The target is a RiboL-PSP-HEPN domain-containing protein from Escherichia coli.

Target sequence: MAYIKSASRKQFEQIHSNLLEQVRYVSKIKELRTDIIHSVYNNAIFRVSAAFEDYIKDVLEDWIDMLNQNNGCLSHLPDEIILFSLFKNQEKNFINYVSHGSESIMMSDLNKCKDKLQALSSPNSPVKPVIVPKQLIMDKKYPSKKISNFFLIDLVSKIY

Starting binder: SNEEFEKSPKYQFLKFLVSELVDSEKEIDFILKQIKEFYKKNPNASLFDGFALVIQTYLKLKS

Folding the sequences together gives this model.
């Protein structure tokens, strides 16, 4: 069967390669200001990490779609995935409640979560609509520290 | 057991992830072997520990 890379994988590989080239070029410039070097390295790590997280979001969406096409259920998901889906939306709601004090909004959101809570107690519940792929992905604007550290180590190994 | 672990949701997710990241069956088999050995030594390790192993091994193969 012929291999076809996903658009997200190709985008990640392009960004990774381009940023490695930029970092290697900058690392060879003698007497460049230290703050400029650090800015280039930090930007490269940030952008590669963000591109990788975007790629992984697409992989998770593809995986959930595959499970749904094969009548998958919650027992096919690792516990960590189920827990993230359940509590991610509630983290935002709790922060809003603490900031704005709206008990009625918070109670409405908890009632909407009730069906998910019941479905999570049944291992034979279908994955969709209980698990929405985008809810599995942390709605963060910055890559996680753990992913950034992986790419820092990768960057160092490829330069030095 | 290996057979029981290979049916687990943890392994099935990691297998899907590896299959998306890597094209070569040799490299896929190598990473899957690393996952199995990791969880044999660390049976209570989380999904995210296995995910970290996949990323580290993938980056080593790309270097």
């Amino acid at each position: 069967m012929a291999y076809i890379k996903s658009a997200s994988r190709k985008q990640f590989e392009q960004i990774h390669s381009n940023l490695l080239e930029q970092v290697r070029y900058v690392s060879k410039i003698k007497e460049l200001r230290t703050d400029i070097i650090h800015s280039v390295y930090n930007n490269a790590i940030f952008r590669v990490s963000a591109a990788f997280e975007d790629y992984i979001k697409d992989v998770l969406e593809d995986w959930i779609d595959m499970l749904n096409q094969n009548n998958g259920c919650l027992s096919h998901l690792p516990d960590e995935i189920i827990l993230f889906s359940l509590f991610k939306n509630q983290e935002k709601n709790f922060i809003n409640y603490v900031s704005h004090g709206s008990e009625s909004i918070m109670m409405s959101d908890l009632n909407k979560c009730k069906d998910k809570l019941q479905a999570l107690s049944s291992p034979n519940s279908p994955v969709k609509p209980v698990i929405v792929p985008k809810q599995l992905i942390m709605d963060k604007k910055y890559p996680s520290k753990k992913i950034s550290n992986f790419f820092l180590i990768d960057l160092v190994s490829k330069i030095y | 057991s290996n057979e029981e672990f290979e049916k687990s949701p943890k392994y099935q997710f990691l297998k899907f992830l590896v299959s998306e990241l890597v094209d070569s069956e040799k490299e896929i088999d190598f990473i899957l072997k690393q996952i199995k050995e990791f969880y044999k030594k660390n049976p209570n390790a989380s999904l995210f520990d296995g995910f970290a192993l996949v990323i580290q091994t993938y980056l080593k193969l790309k270097s």

All structures and binding effects here are computed, not measured.

We begin with two binder mutations, F to W at position 13 and F to Y at position 16. The starting design has no reliable pose, so neither phenylalanine has known contacts. The variant is predicted to bind far more strongly and becomes the baseline. W13 rests against the target's L60 and W63, and Y16 against its V59, W63 and M66. Large rings plausibly suit this greasy patch, though neither mutation can claim the credit alone.

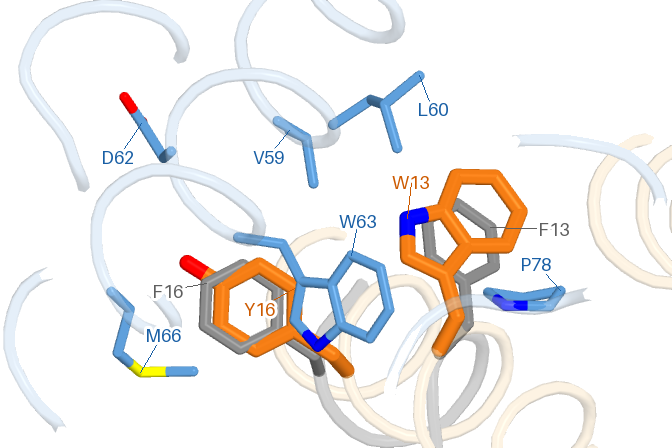
F to W at 13 and F to Y at 16 near target L60, W63 and M66, with old side chains gray, new ones orange and target residues blue. In every panel, a dashed line is a polar contact in that particular model; a bond that most other predictions lack is treated as absent in the text.

The next step changes K to R at position 10 and L to R at position 47. K10 forms a salt bridge with the target's E80, while L47 lies against its P78, E80 and I81. The variant is the much weaker predicted binder and has no dependable pose. Position 10 keeps its charge, so the likelier culprit is a new charge at the partly hydrophobic site of 47.

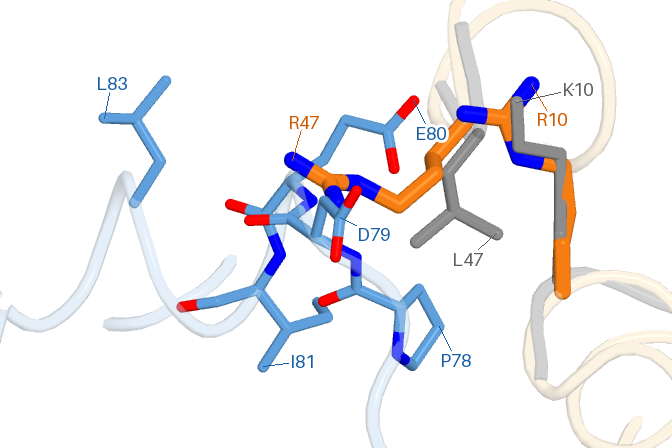
K to R at 10 and L to R at 47, overlaid on the baseline's pose near target P78, E80 and I81.

Now come L to N at position 17 and L to P at position 59. L17 grazes the target's I56 and V59, and the binder's L59 sits on target I147 and F150. Predicted affinity comes out far behind, with no clear docking. Proline lacks the backbone NH a helix needs, so it may distort the binder's fourth helix.

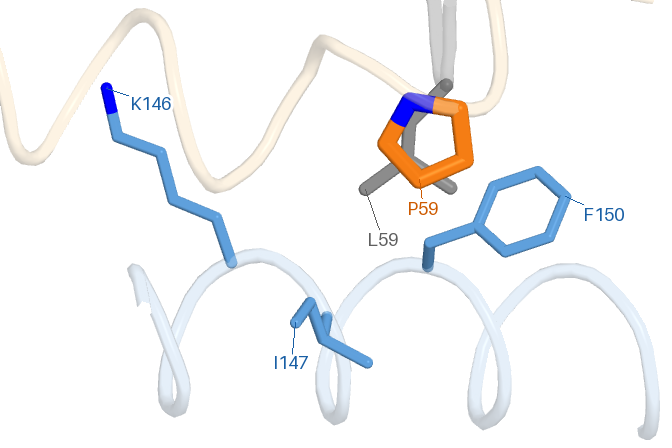
L to P at 59, overlaid on the baseline's pose near target I147 and F150.

We try S to Y at position 19 and E to W at position 20. S19 only brushes the target's Y3, but E20 hydrogen bonds with its Y3, S6, R9 and Y55. The model suggests that the pair badly hinders recognition, leaving the pose uncertain. A bulky tryptophan probably cannot stand in for an acid in that polar network.

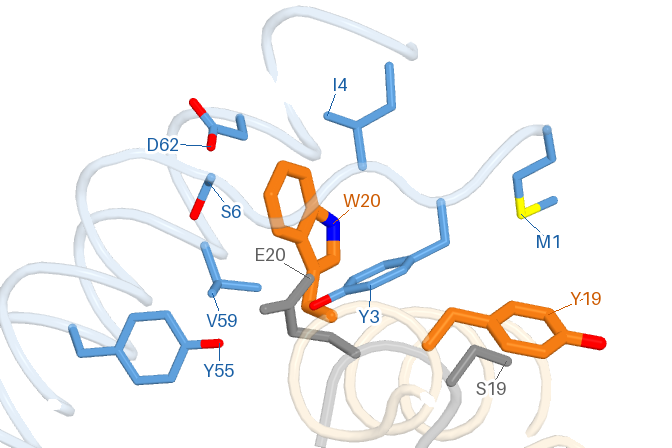
S to Y at 19 and E to W at 20 near target Y3, S6 and Y55.

Next are Y to W at position 16 and D to T at position 23. Y16 covers the target's V59, W63 and M66, and D23 makes a salt bridge with its R9. In simulation, the variant binds far less favorably and finds no convincing placement. Threonine cannot supply the negative charge, and tryptophan may be too large.

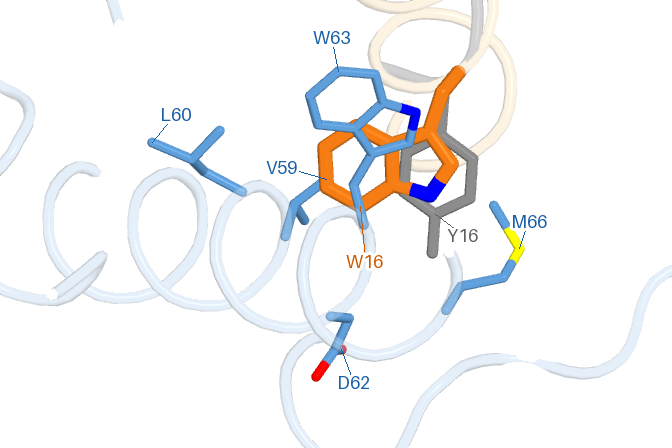
Y to W at 16, overlaid on the baseline's pose near target V59, W63 and M66.

This step takes Q to K at position 12 and L to V at position 21. Q12 has no lasting target contact, while L21 meets the target's Y55 and makes a backbone hydrogen bond with its R9. Predicted affinity drops sharply, and the pose becomes unreliable. Valine is shorter than leucine and less comfortable in a helix, which may loosen this contact.

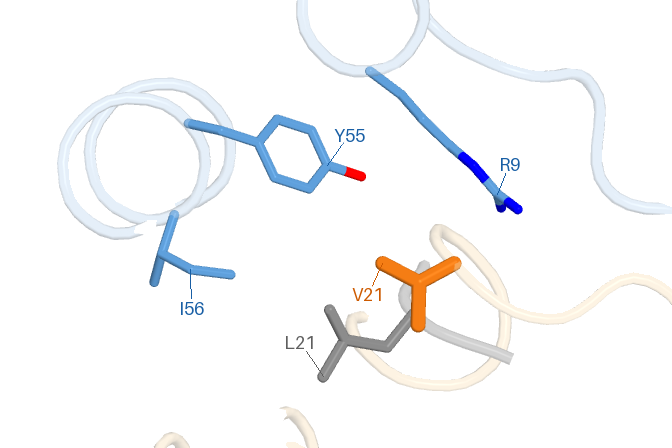
L to V at 21 near target R9, Y55 and I56.

Two tyrosines follow, E to Y at position 20 and L to Y at position 47. E20 holds the hydrogen bonds around the target's S6 and Y55, and L47 leans on its P78, E80 and I81. This binder is predicted to bind much more weakly, again without a trustworthy pose. Either site may lack room for a ring. The baseline is still the design from the first step.

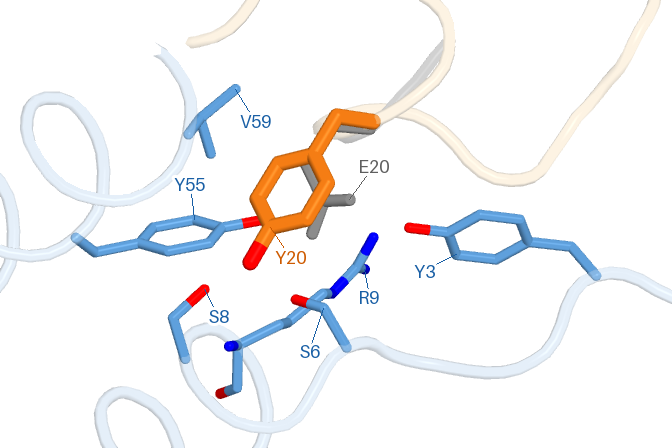
E to Y at 20, overlaid on the baseline's pose near target S6, R9 and Y55.

We then make W to F at position 13 and Q to M at position 56. W13 contacts the target's L60 and W63, and Q56 just reaches its K146. The variant is the stronger predicted binder, and both mutations carry forward. F13 keeps both partners and adds target P78. M56 lies against K146, whose long carbon chain may suit methionine better than glutamine. The binder's L59 also gains target F52 and F151, so the benefit may be spread out.

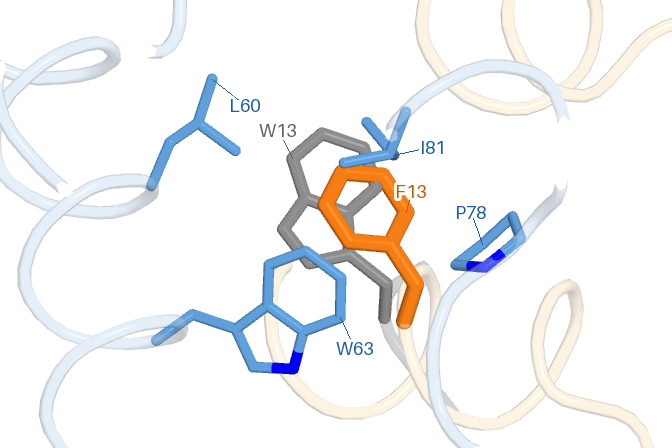
W to F at 13 near target L60, W63 and P78.

From this baseline we change Y to F at position 16 and E to D at position 20. Y16 touches the target's W63 and M66, while E20 hydrogen bonds with its Y3 and S6 and touches V59. Predicted affinity comes out about even, so the baseline stays. In a shifted pose, F16 covers target V59, W63 and M66, and D20 bonds with target S6, R9 and Y55. Keeping a ring and an acid seems sufficient. With both original phenylalanines restored, neither mutation from the first step looks essential in this background.

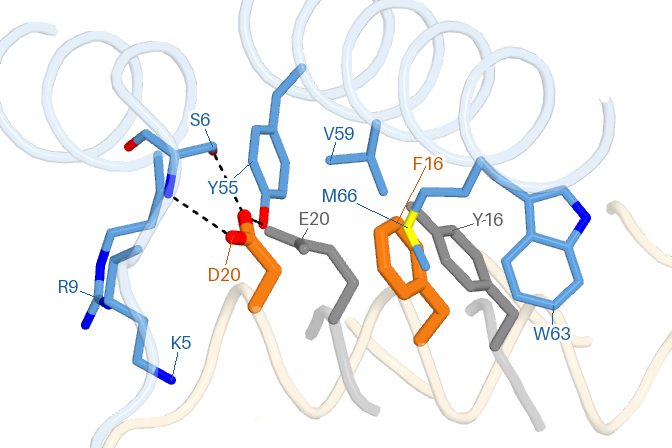
Y to F at 16 and E to D at 20 near target S6, Y55, W63 and M66.

Next we try K to L at position 10 and L to F at position 17. In the current baseline, K10 skims the target's P78 and E80, and L17 skims its V59. The model suggests much poorer recognition. L10 remains peripheral, while F17 presses against target F52, Y55 and V59. The pose moves, and binder L21 loses target I56. The ring may wedge the helix out of place, and leucine cannot attract the acidic E80.

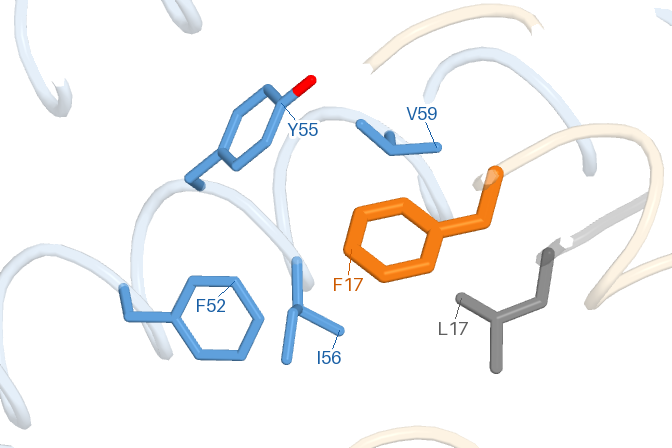
L to F at 17 near target F52, Y55 and V59.

The following step makes F to I at position 13 and S to V at position 63. F13 sits among the target's L60, W63 and P78, and S63 touches its F150. The simulated variant binds much less favorably. I13 keeps the same partners, while V63 loses F150 and only grazes target K158. These contacts do not readily explain so large a loss.

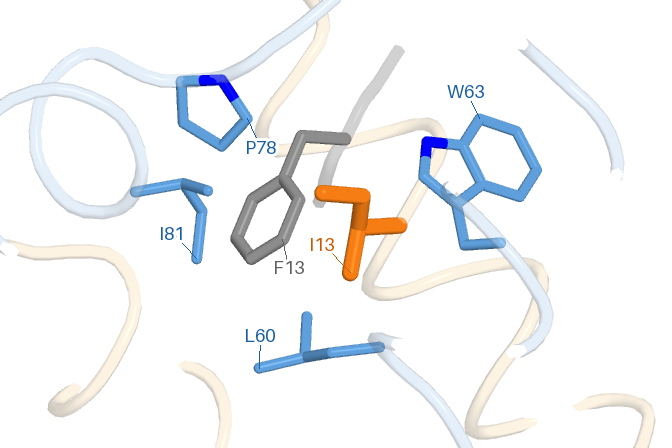
F to I at 13 near target L60, W63 and P78.

Now we pair L to F at position 21 with F to L at position 51. L21 rests on the target's Y55 and I56, and F51 spans its I56, M138, Y142 and P143. Predicted affinity falls steeply. F21 trades I56 for target F12 and F52, while L51 holds no consistent contact. Leucine is probably too small to bridge the surface that the ring covered.

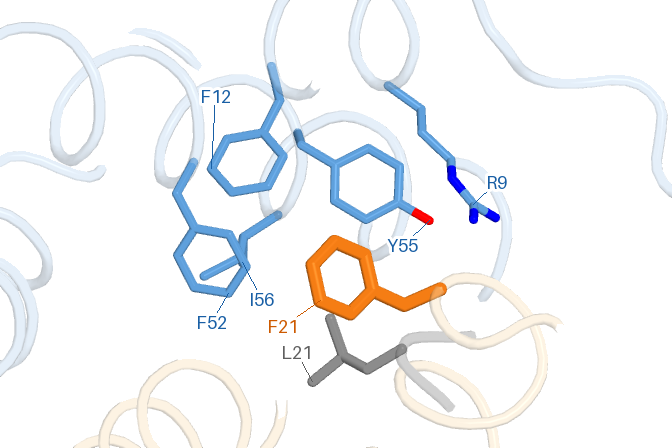
L to F at 21 near target F12, F52 and Y55.

Another step combines F to L at position 51 with L to F at position 59. F51 bridges the target's I56 and the loop around its Y142, while binder L59 nestles among target F52, I147, F150 and F151. The variant is predicted to bind more weakly. The pose shifts and L51 scarcely reaches I56. F59 swaps target F52 and I147 for F12 and H16. The shared loss of the ring at 51 is a likely contributor in both steps.

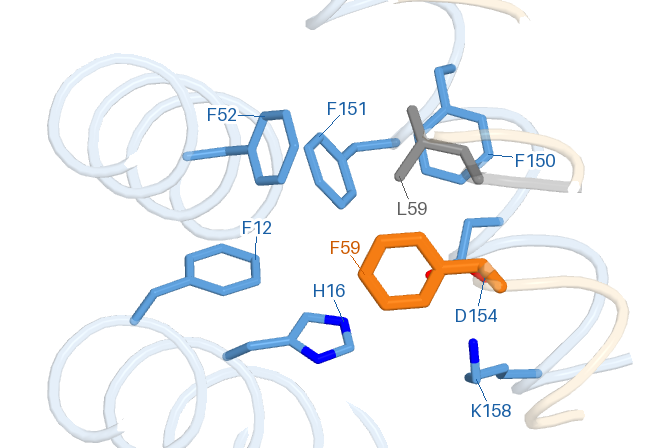
L to F at 59 near target F12, H16, F150 and F151.

We move to I to L at position 55 and S to Y at position 63. I55 contacts the target's F52 and I147, and S63 its F150. The variant is the stronger predicted binder and takes over as the baseline. L55 now meets target I56, Y142 and P143. Y63 reaches target F12, H16 and F150, with a backbone hydrogen bond to K158. Binder M56 and K60 also gain that F150. Wider coverage of these aromatic residues probably helps, though the two mutations are not tested separately.

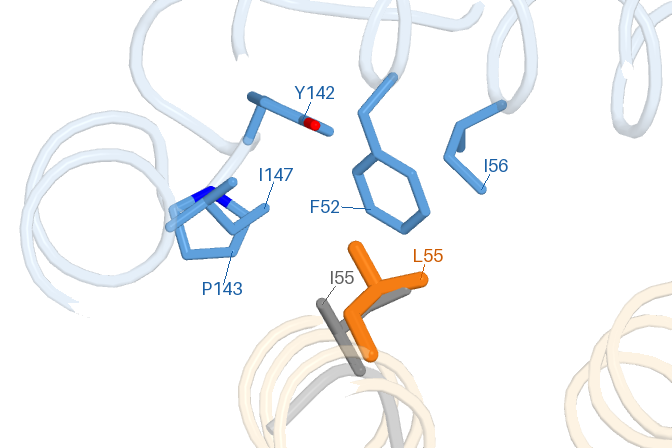
I to L at 55 near target I56, Y142 and P143.

Then come P to V at position 9 and Y to H at position 58. P9 fits against the target's H76, L77 and P78, and Y58 against its F52. Predicted affinity comes out far behind, with no credible pose. Proline may help set the start of its helix, and histidine offers F52 a smaller, more polar ring.

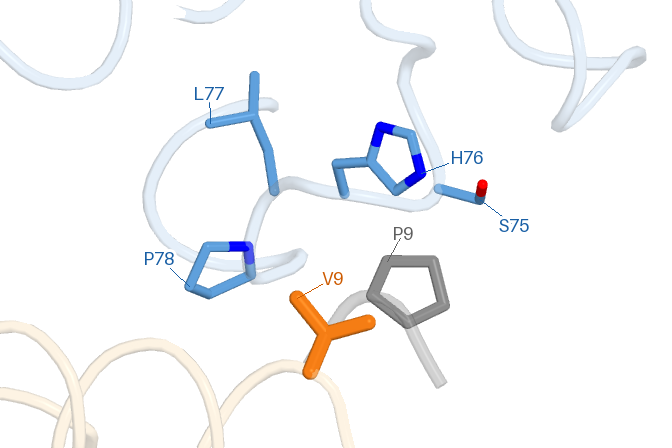
P to V at 9 near target H76, L77 and P78.

We next test D to W at position 23 and F to V at position 51. D23 pairs with the target's R9, and F51 lies on its I56, Y142 and P143. The model suggests that recognition suffers greatly. In a shifted pose, W23 touches target Y3 and the salt bridge is gone. V51 contacts target F52 and I56 but misses the Y142 loop, again suggesting that this position needs reach.

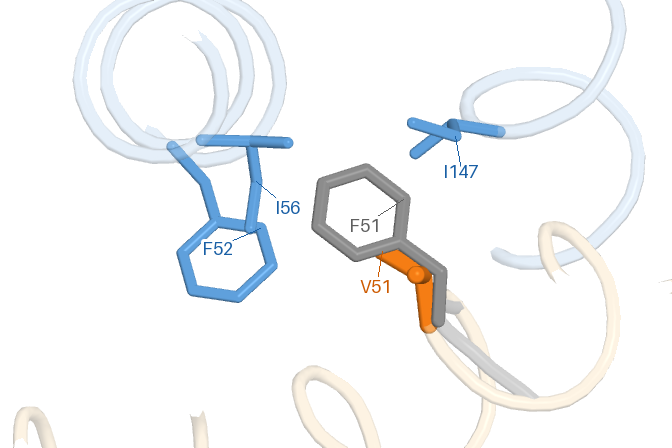
F to V at 51, with the old binder overlaid on the new pose near target F52 and I56.

This step changes L to W at position 21 and A to L at position 52. L21 touches the target's Y55 and I56, and A52 its P143. In simulation, the variant binds far less favorably and has no settled pose. Both mutations add bulk at existing contacts, so crowding is plausible.

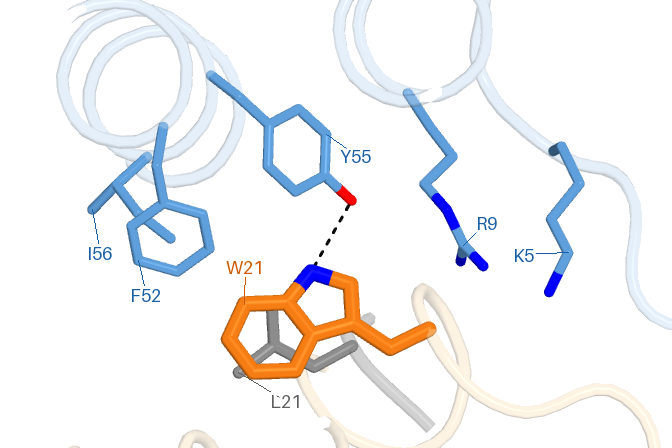
L to W at 21 near target R9, Y55 and I56.

The best design overall comes from the step that introduced L55 and Y63, and it also carries Y16 and M56. It has a confident modelled interface and is predicted to bind far better than the start.

Final binder: SNEEFEKSPKYQFLKYLVSELVDSEKEIDFILKQIKEFYKKNPNASLFDGFALVLMTYLKLKY

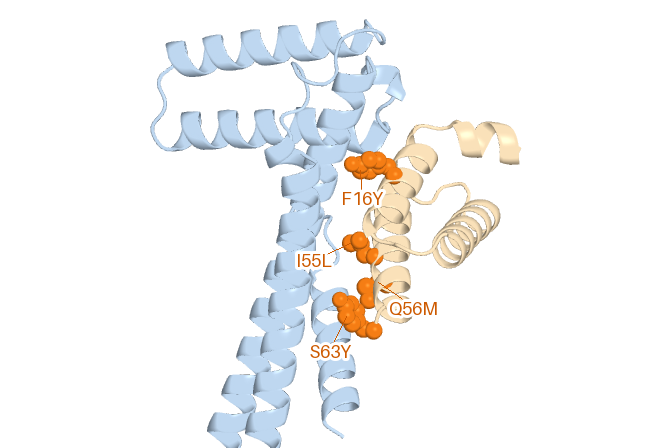
The final complex, with the target pale blue, the binder pale orange and side chains that differ from the start as orange spheres.

The predictions favor two binder helices with closely fitted hydrophobic faces. On one, they favor rings at 13 and 16 against the target's L60, W63 and M66, and leucine at 21 against its Y55 and I56. On the other, they favor leucine at 47 by target P78 and I81, and phenylalanine at 51 with leucine at 55 by target Y142 and P143. Methionine at 56, leucine at 59 and the terminal tyrosine at 63 surround target F150. Polar contacts complete the interface, with lysine at 10 facing target E80, and acids at 20 and 23 near target R9.

Every step pairs two mutations, so individual preferences remain inferences. Still, the predictions argue against shrinking the ring at 51, removing the acids at 20 or 23, putting proline inside a helix, or forcing larger residues into 17, 21, 47 or 52.